The target is thioredoxin from Neorickettsia, or possibly one domain of it. Thioredoxins are small proteins that use a pair of cysteines to reduce disulfide bonds in other proteins. The binder is a 66-residue minibinder built from three helices. Everything here, structures and better-or-worse calls alike, came from computation, and no experiment has tested it.

Target sequence: MDLITELKPTDRIALEDDQLSIVEFYLPTCKACNNFASTYEELAQENQEVKFYKMNVTSSKGESPSQTWKVRAVPTVAVFAGSVSPDNELARILGNKPKETIQRLLEEYKPS

Starting binder sequence: QQQQRRGGAEGAFMDLELVEEVMEEARRNGASEEVLQQFFEAASQADSEEEFREVVAAFVQQQQQQ

The site lies around target C30, one of the two cysteines. Loop residues L27, T29, C30, V57 and the run from V71 to P75 offer a mostly nonpolar surface, interrupted by the positive charge of R72. K31, A32, N35 and S66 come from helices, L94 from a strand, and G95, N96 and K97 from a loop. In short, it is a greasy patch with positive charges, K31, R72 and K97, around it.

The starting binder met that patch in three places. In its first loop, E10 paired with K97, A12 bonded through its backbone to N96, F13 packed on A73, and M14 bonded backbone to backbone with V74. At the start of helix 1, L16 packed on L27, R72, A73 and V74, and E17 paired with R72. At the end of helix 2, S44 and Q45 reached T29, and just beyond, D47 paired with K31. This design was the first running best.

According to the structural model, E10K + L16F + S44Y sharply decreased binding to the target, so the running best stayed put. E10 had held a salt bridge with K97, L16 had filled the nonpolar patch, and S44 had touched T29 and bonded to K31 through its backbone. The candidate's pose was too uncertain to show what replaced those contacts. The likeliest problem was charge: E10K set a lysine near the target's own lysine. The two larger aromatic side chains may have added to the trouble, but the three substitutions came together.

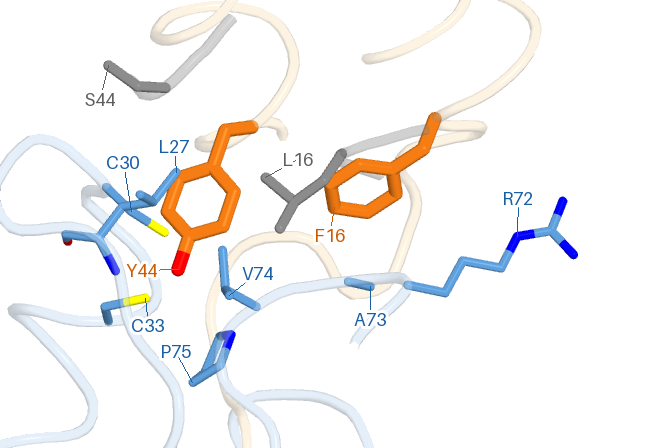
L16F and S44Y laid onto the earlier design's pose, old side chains in gray, new ones in orange, and target residues including L27, C30, R72 and V74 in blue. Throughout, dashed lines are the polar contacts of just the one model drawn; only those that persist from model to model count as bonds in the text.

The next candidate went back to the running best and took Q1H + E41N + S44F. Its predicted effect on target engagement was a reduction relative to that running best, and nothing was carried forward. Q1, in the loose N-terminal tail, had no lasting contact, and E41, on helix 2, only grazed T29. S44 was the real contact of the three, with its side chain bonded to the backbone of T29. Phenylalanine is bulky and cannot make that polar bond, which may be part of the reason. The new pose was not reliable enough to check.

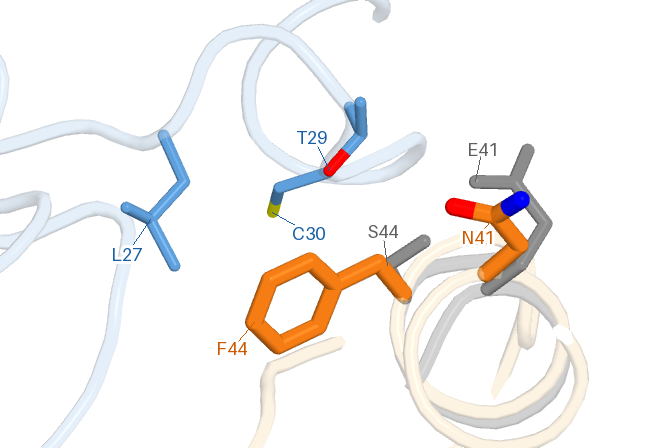
S44F and E41N in close-up, with target residues L27, T29 and C30.

What E10L + E17L + S44P produced, where the target was concerned, was weaker predicted binding. The running best was kept. Here two acids became leucines: E10, which had paired with K97, and E17, at the start of helix 1, which had paired with R72. Leucine carries no charge, so both salt bridges would be lost, a plausible cause of the drop. S44P changed the T29 contact as well, and its share can't be separated. No dependable new contacts could be read.

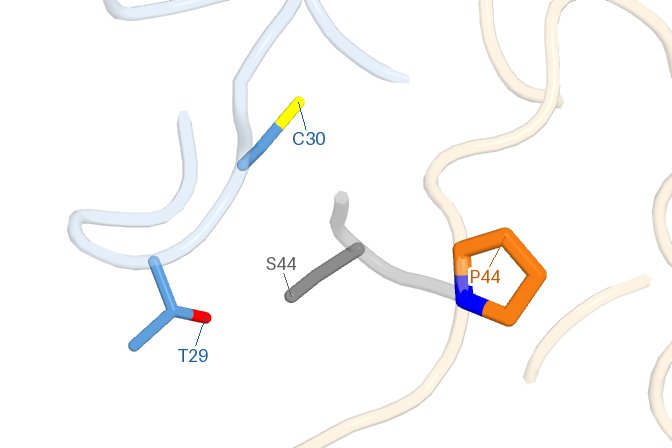
S44P laid onto the earlier design's pose, near target residues T29 and C30.

With A12I + S44H + D47S, the overall complex seemed much more loosely bound in the model, and the running best held its place. D47 sits in the loop after helix 2, where it had both packed on K31 and paired with it. Serine has no charge to offer that lysine, which probably cost something. A12 had met N96 through its backbone, and S44 had met T29 and K31, so the other two substitutions also fell on contact positions. The model did not settle on a pose for the new version.

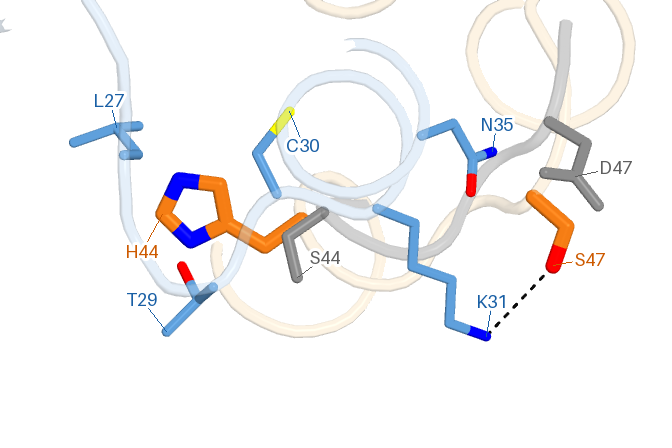
S44H and D47S in close-up, with target residues L27, T29, C30, K31 and N35.

Quick pass on Q4Y + L16K + E17L: it seemed to hurt predicted binding badly, and the running best was unchanged. Q4 was another tail residue without a steady contact. L16 was central, its side chain lying against L27, R72, A73 and V74. Lysine put a positive charge there, next to R72, while E17L removed the negative charge that had answered R72. That double shift in charge is a reasonable explanation, though the pose of the candidate was left unresolved.

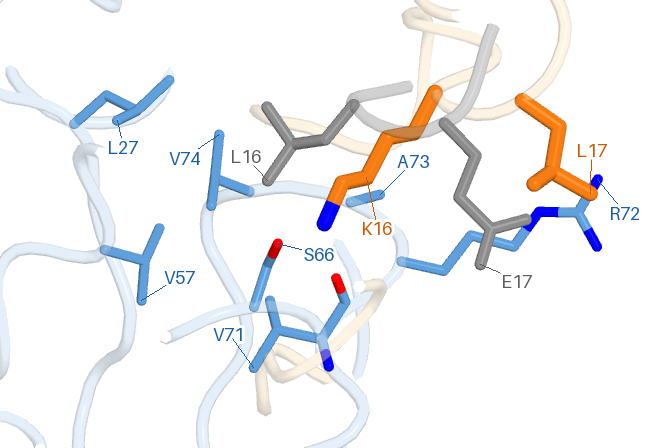
L16K and E17L laid onto the earlier design's pose, with target residues including L27, R72, A73 and V74.

With R6Y + L16V + E17D, this binder gripped the target worse, by prediction, and the running best carried on. These were gentler substitutions. Valine is still nonpolar but smaller than leucine, and aspartate keeps the charge of glutamate on a shorter side chain. R6 had made no steady contact. Perhaps the two shorter side chains filled the space and reached R72 less well, but without a trustworthy pose that remains a guess.

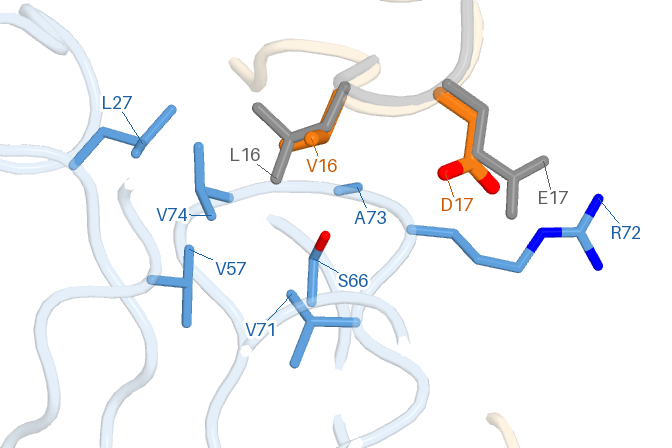
L16V and E17D in close-up, with target residues including L27, V57, R72 and V74.

According to the structural model, E10Q + D15Q + E41M decreased binding to the target by a wide margin. None of the three was kept. Each took away a negative charge. E10 had the salt bridge with K97, D15 sat lightly against R72 and A73, and E41 lay at the edge of T29. On a site with this much positive charge, losing three acids at once probably mattered. Which loss mattered most can't be told, and the new contacts were not clear.

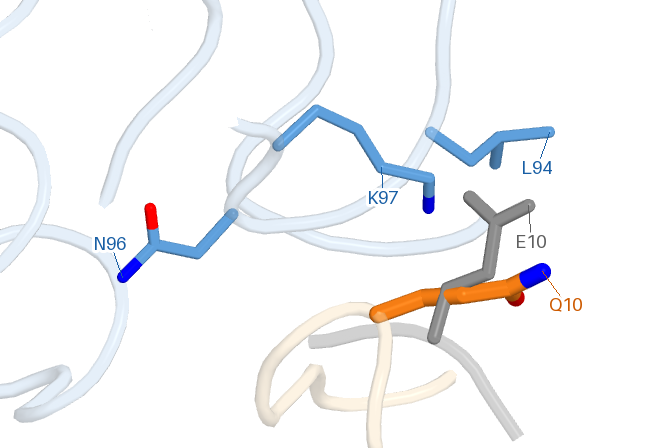
E10Q in close-up, with target residues L94, N96 and K97.

The predicted effect of L16Y + Q45E on target engagement was again a reduction relative to the running best, which stood. Tyrosine is larger than leucine and carries a polar hydroxyl, so it may have suited the nonpolar surface around L27, A73 and V74 less well. Q45, on helix 2, had used its side chain to bond to the backbone of T29, and glutamate put a charge there instead. Either substitution could have been responsible, and the model offered no firm pose to decide between them.

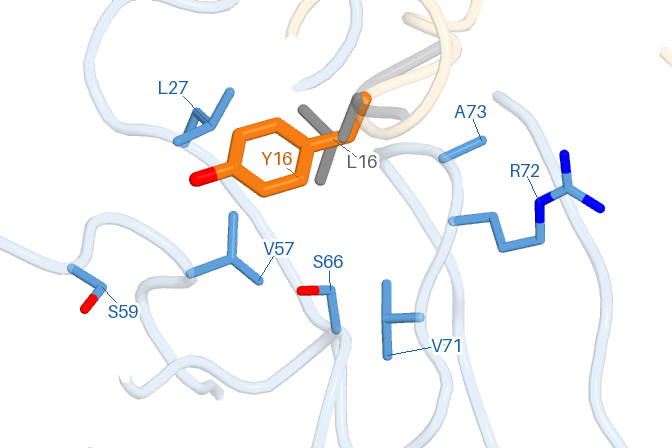
L16Y in close-up, with target residues including L27, V57, R72 and A73.

What R6I + E10M + D47E produced, where the target was concerned, was much weaker predicted binding, so the running best remained. E10M removed the charge facing K97, which may well have contributed. D47E is the instructive one, because it kept its negative charge toward K31 and only lengthened the side chain. If it did harm, charge alone was not enough at that position, but this mixture can't prove it. R6 had no steady contact to lose, and the new pose was unclear.

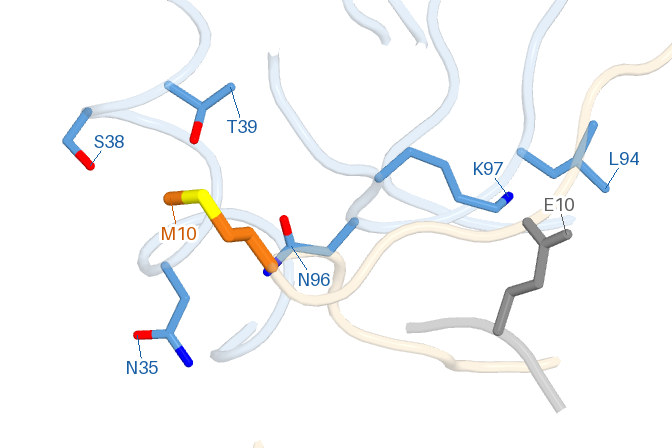
E10M laid onto the earlier design's pose, with target residues including N35, L94, N96 and K97.

With E10D + L16A + S44V, the overall complex seemed far more loosely bound in the model, and the running best was retained. E10D preserved the charge for K97 on a shorter side chain. L16A stayed nonpolar but gave up most of leucine's bulk, which likely left the patch around L27 and V74 poorly covered. S44V replaced a polar side chain with a nonpolar one beside T29. As before, no convincing pose showed the new contacts.

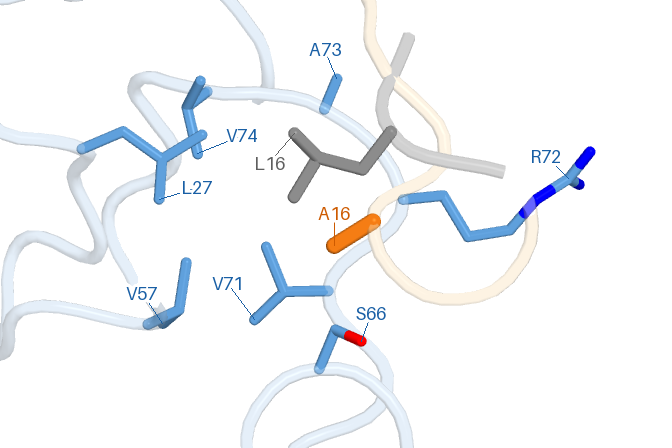
L16A in close-up, with target residues including L27, R72, A73 and V74.

Quick pass on Q2Y + E10R + S44G: it seemed to hurt predicted binding severely, and the running best did not move. E10R reversed the charge opposite K97, so attraction would have become repulsion, the simplest reading of the result. S44G stripped away the side chain that had touched T29, and Q2 had no steady contact in the first place. The candidate's own interface could not be read with confidence.

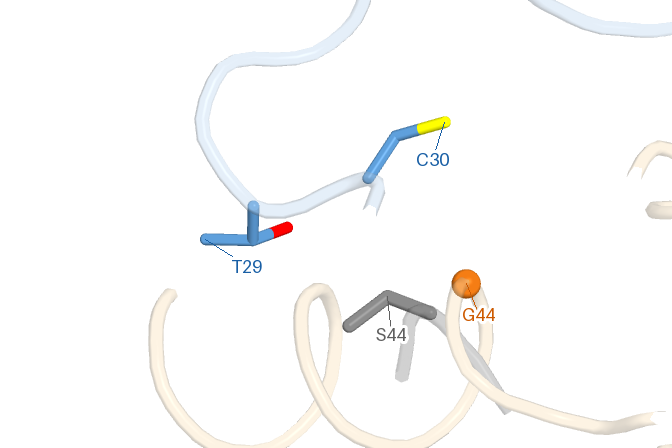
S44G in close-up, with target residues T29 and C30.

With Q2H + G8E + F13M, this binder gripped the target better, by prediction. All three substitutions were carried forward in a new running best. F13, in the loop before helix 1, had packed on A73 alone. M13 packed on A73, L94 and G95. Methionine is nonpolar and flexible, so it may have fitted that surface more easily than the rigid aromatic ring. H2 and E8 made no steady contact, before or after, but because they came along, the gain can't be credited to F13M alone.

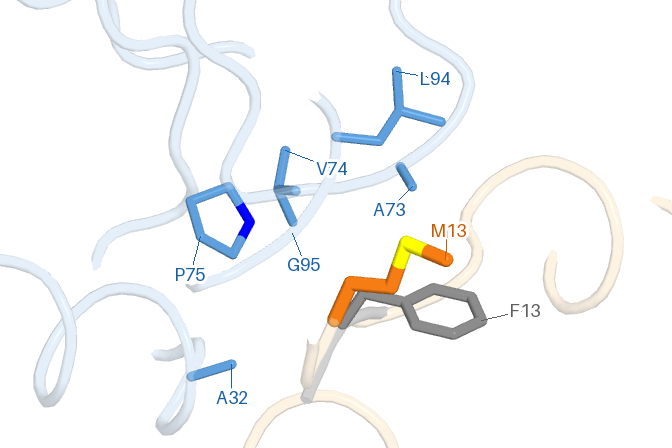
F13M in close-up, with target residues including A73, V74, L94 and G95.

According to the structural model, Q1N + S44A increased binding to the target, and both became part of the running best. On contacts alone this was a surprise. S44 had bonded through its side chain to the backbone of T29 and packed against it. A44 did neither, keeping only the backbone bond to K31. N1, like Q1, had no steady contact. So the interface lost something and the prediction still improved, and the contacts do not say why.

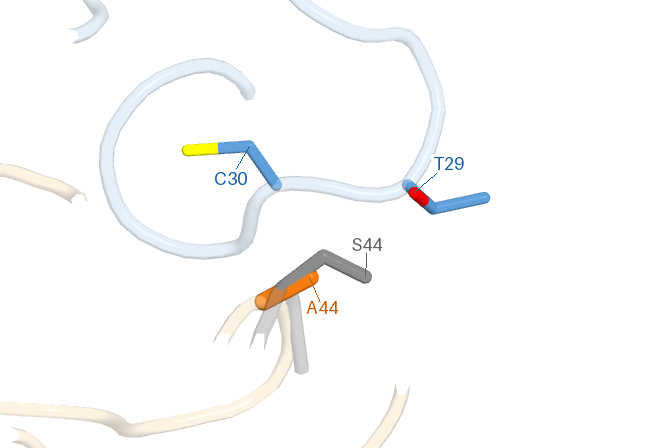
S44A in close-up, with target residues T29 and C30.

The predicted effect of E20G + E49Y + Q64R on target engagement was an improvement relative to the running best, and all three were kept. E20 lies on helix 1, E49 and Q64 on helix 3, and none had a steady target contact before or after. Meanwhile, G11 lost a backbone bond to N96, and M13 no longer packed on L94. The contacts, then, do not account for the gain, and nothing separates the three substitutions.

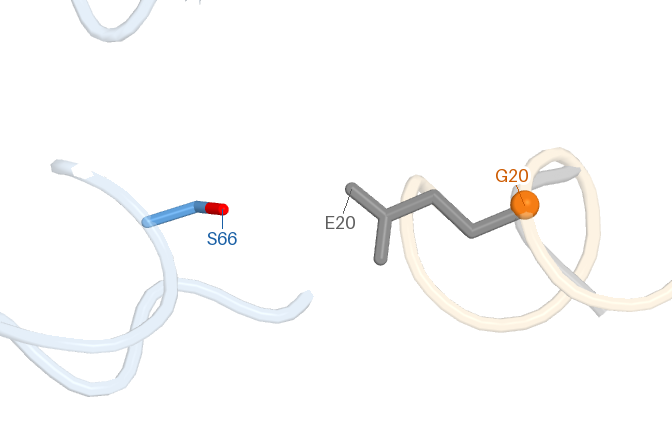
E20G in close-up, with target residue S66.

What Q4N + M14I produced, where the target was concerned, was weaker predicted binding, so the previous running best stood. M14, in the loop before helix 1, had bonded backbone to backbone with V74. I14 kept that bond and also packed on C30 and V74. N4 had no steady contact. More contact with a weaker prediction is awkward, and the contact list offers no reason for it.

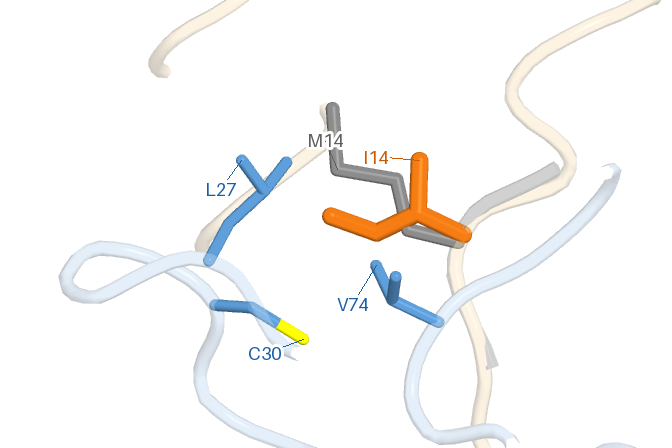
M14I in close-up, with target residues L27, C30 and V74.

With M14I + V22A, the overall complex seemed more loosely bound in the model, and the running best stayed. I14 again packed on C30 and V74 while holding the backbone bond to V74. This time E17 lost its backbone bond to R72, which may explain part of the decline. V22, on helix 1, touched nothing on the target in either form.

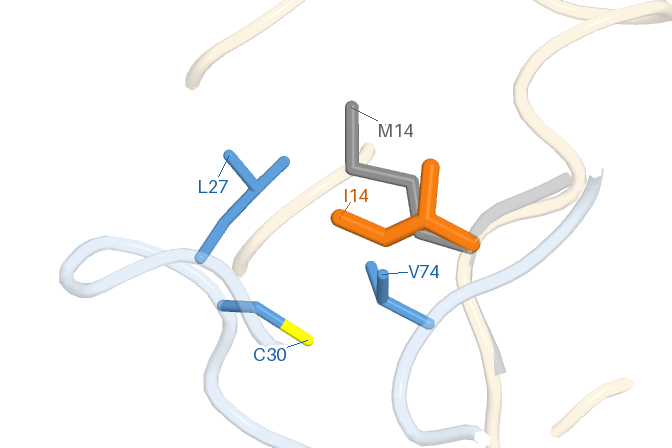
M14I, here tried together with V22A, beside target residues L27, C30 and V74.

Quick pass on M14I + Q38R + E50D: it seemed to hurt predicted binding badly, and none of it was kept. I14 made the same contacts as before, with C30 and V74. Q38 on helix 2 and E50 on helix 3 had no steady target contact, and neither did their replacements. The size of the drop is therefore unexplained by the interface.

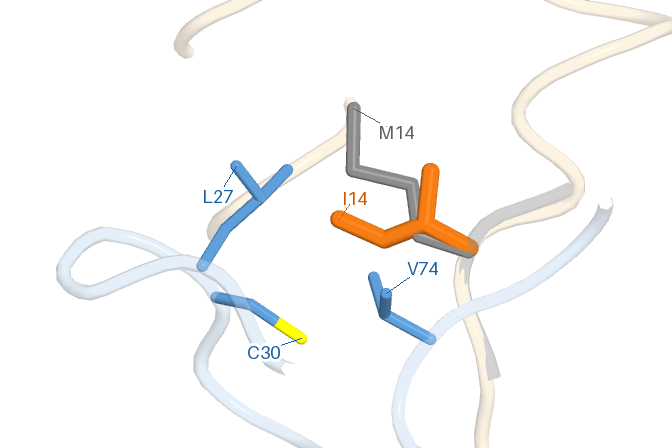
M14I, here tried together with Q38R and E50D, beside target residues L27, C30 and V74.

That left the candidate with E20G + E49Y + Q64R as the overall best, also carrying Q2H, G8E, F13M, Q1N and S44A. It was predicted to bind far better than the starting design.

Final binder sequence: NHQQRRGEAEGAMMDLELVGEVMEEARRNGASEEVLQQFFEAAAQADSYEEFREVVAAFVQQQRQQ

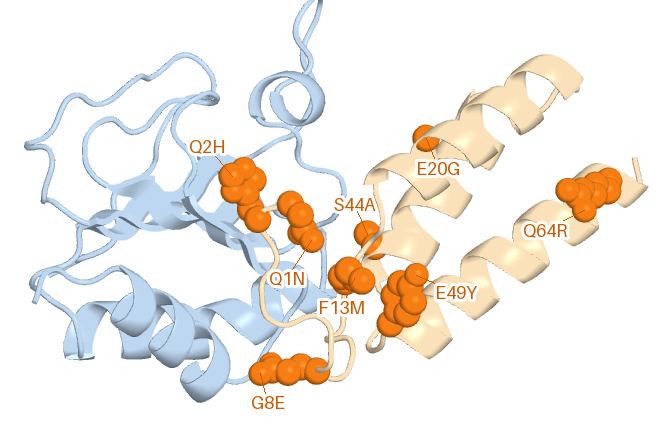
The whole final complex, target in pale blue and binder in pale orange, with the side chains that differ from the start shown as orange spheres.

So what does this target want from a binder? The predictions favor a nonpolar side chain of leucine's size at position 16, against R72 and V74. Phenylalanine, tyrosine, valine, alanine and lysine all appeared there in weaker candidates, though never alone. They favor acids where the target is positive: E17 for R72 and D47 for K31. The shorter or longer acid tried at each sat in a weaker candidate too, so length may matter as well as charge.

At position 13, flexible, nonpolar methionine looks good against A73 and G95. At position 44, small alanine was in the one improved candidate, while larger side chains and glycine were all in weaker ones. Q45 still bonds to the backbone of T29, and A12, M14, L16, E17 and A44 contribute backbone bonds, so the shape of the binder's backbone there deserves protection.

Position 10 calls for more caution. Every replacement of E10 came in a weaker candidate, yet its pairing with K97 is not among the final design's confident contacts. What the predictions advise against most clearly is positive charge facing K97 or R72, and isoleucine at position 14, which was in three weaker candidates with different partners despite its added contacts. That last case is worth remembering: a longer contact list did not guarantee a better prediction.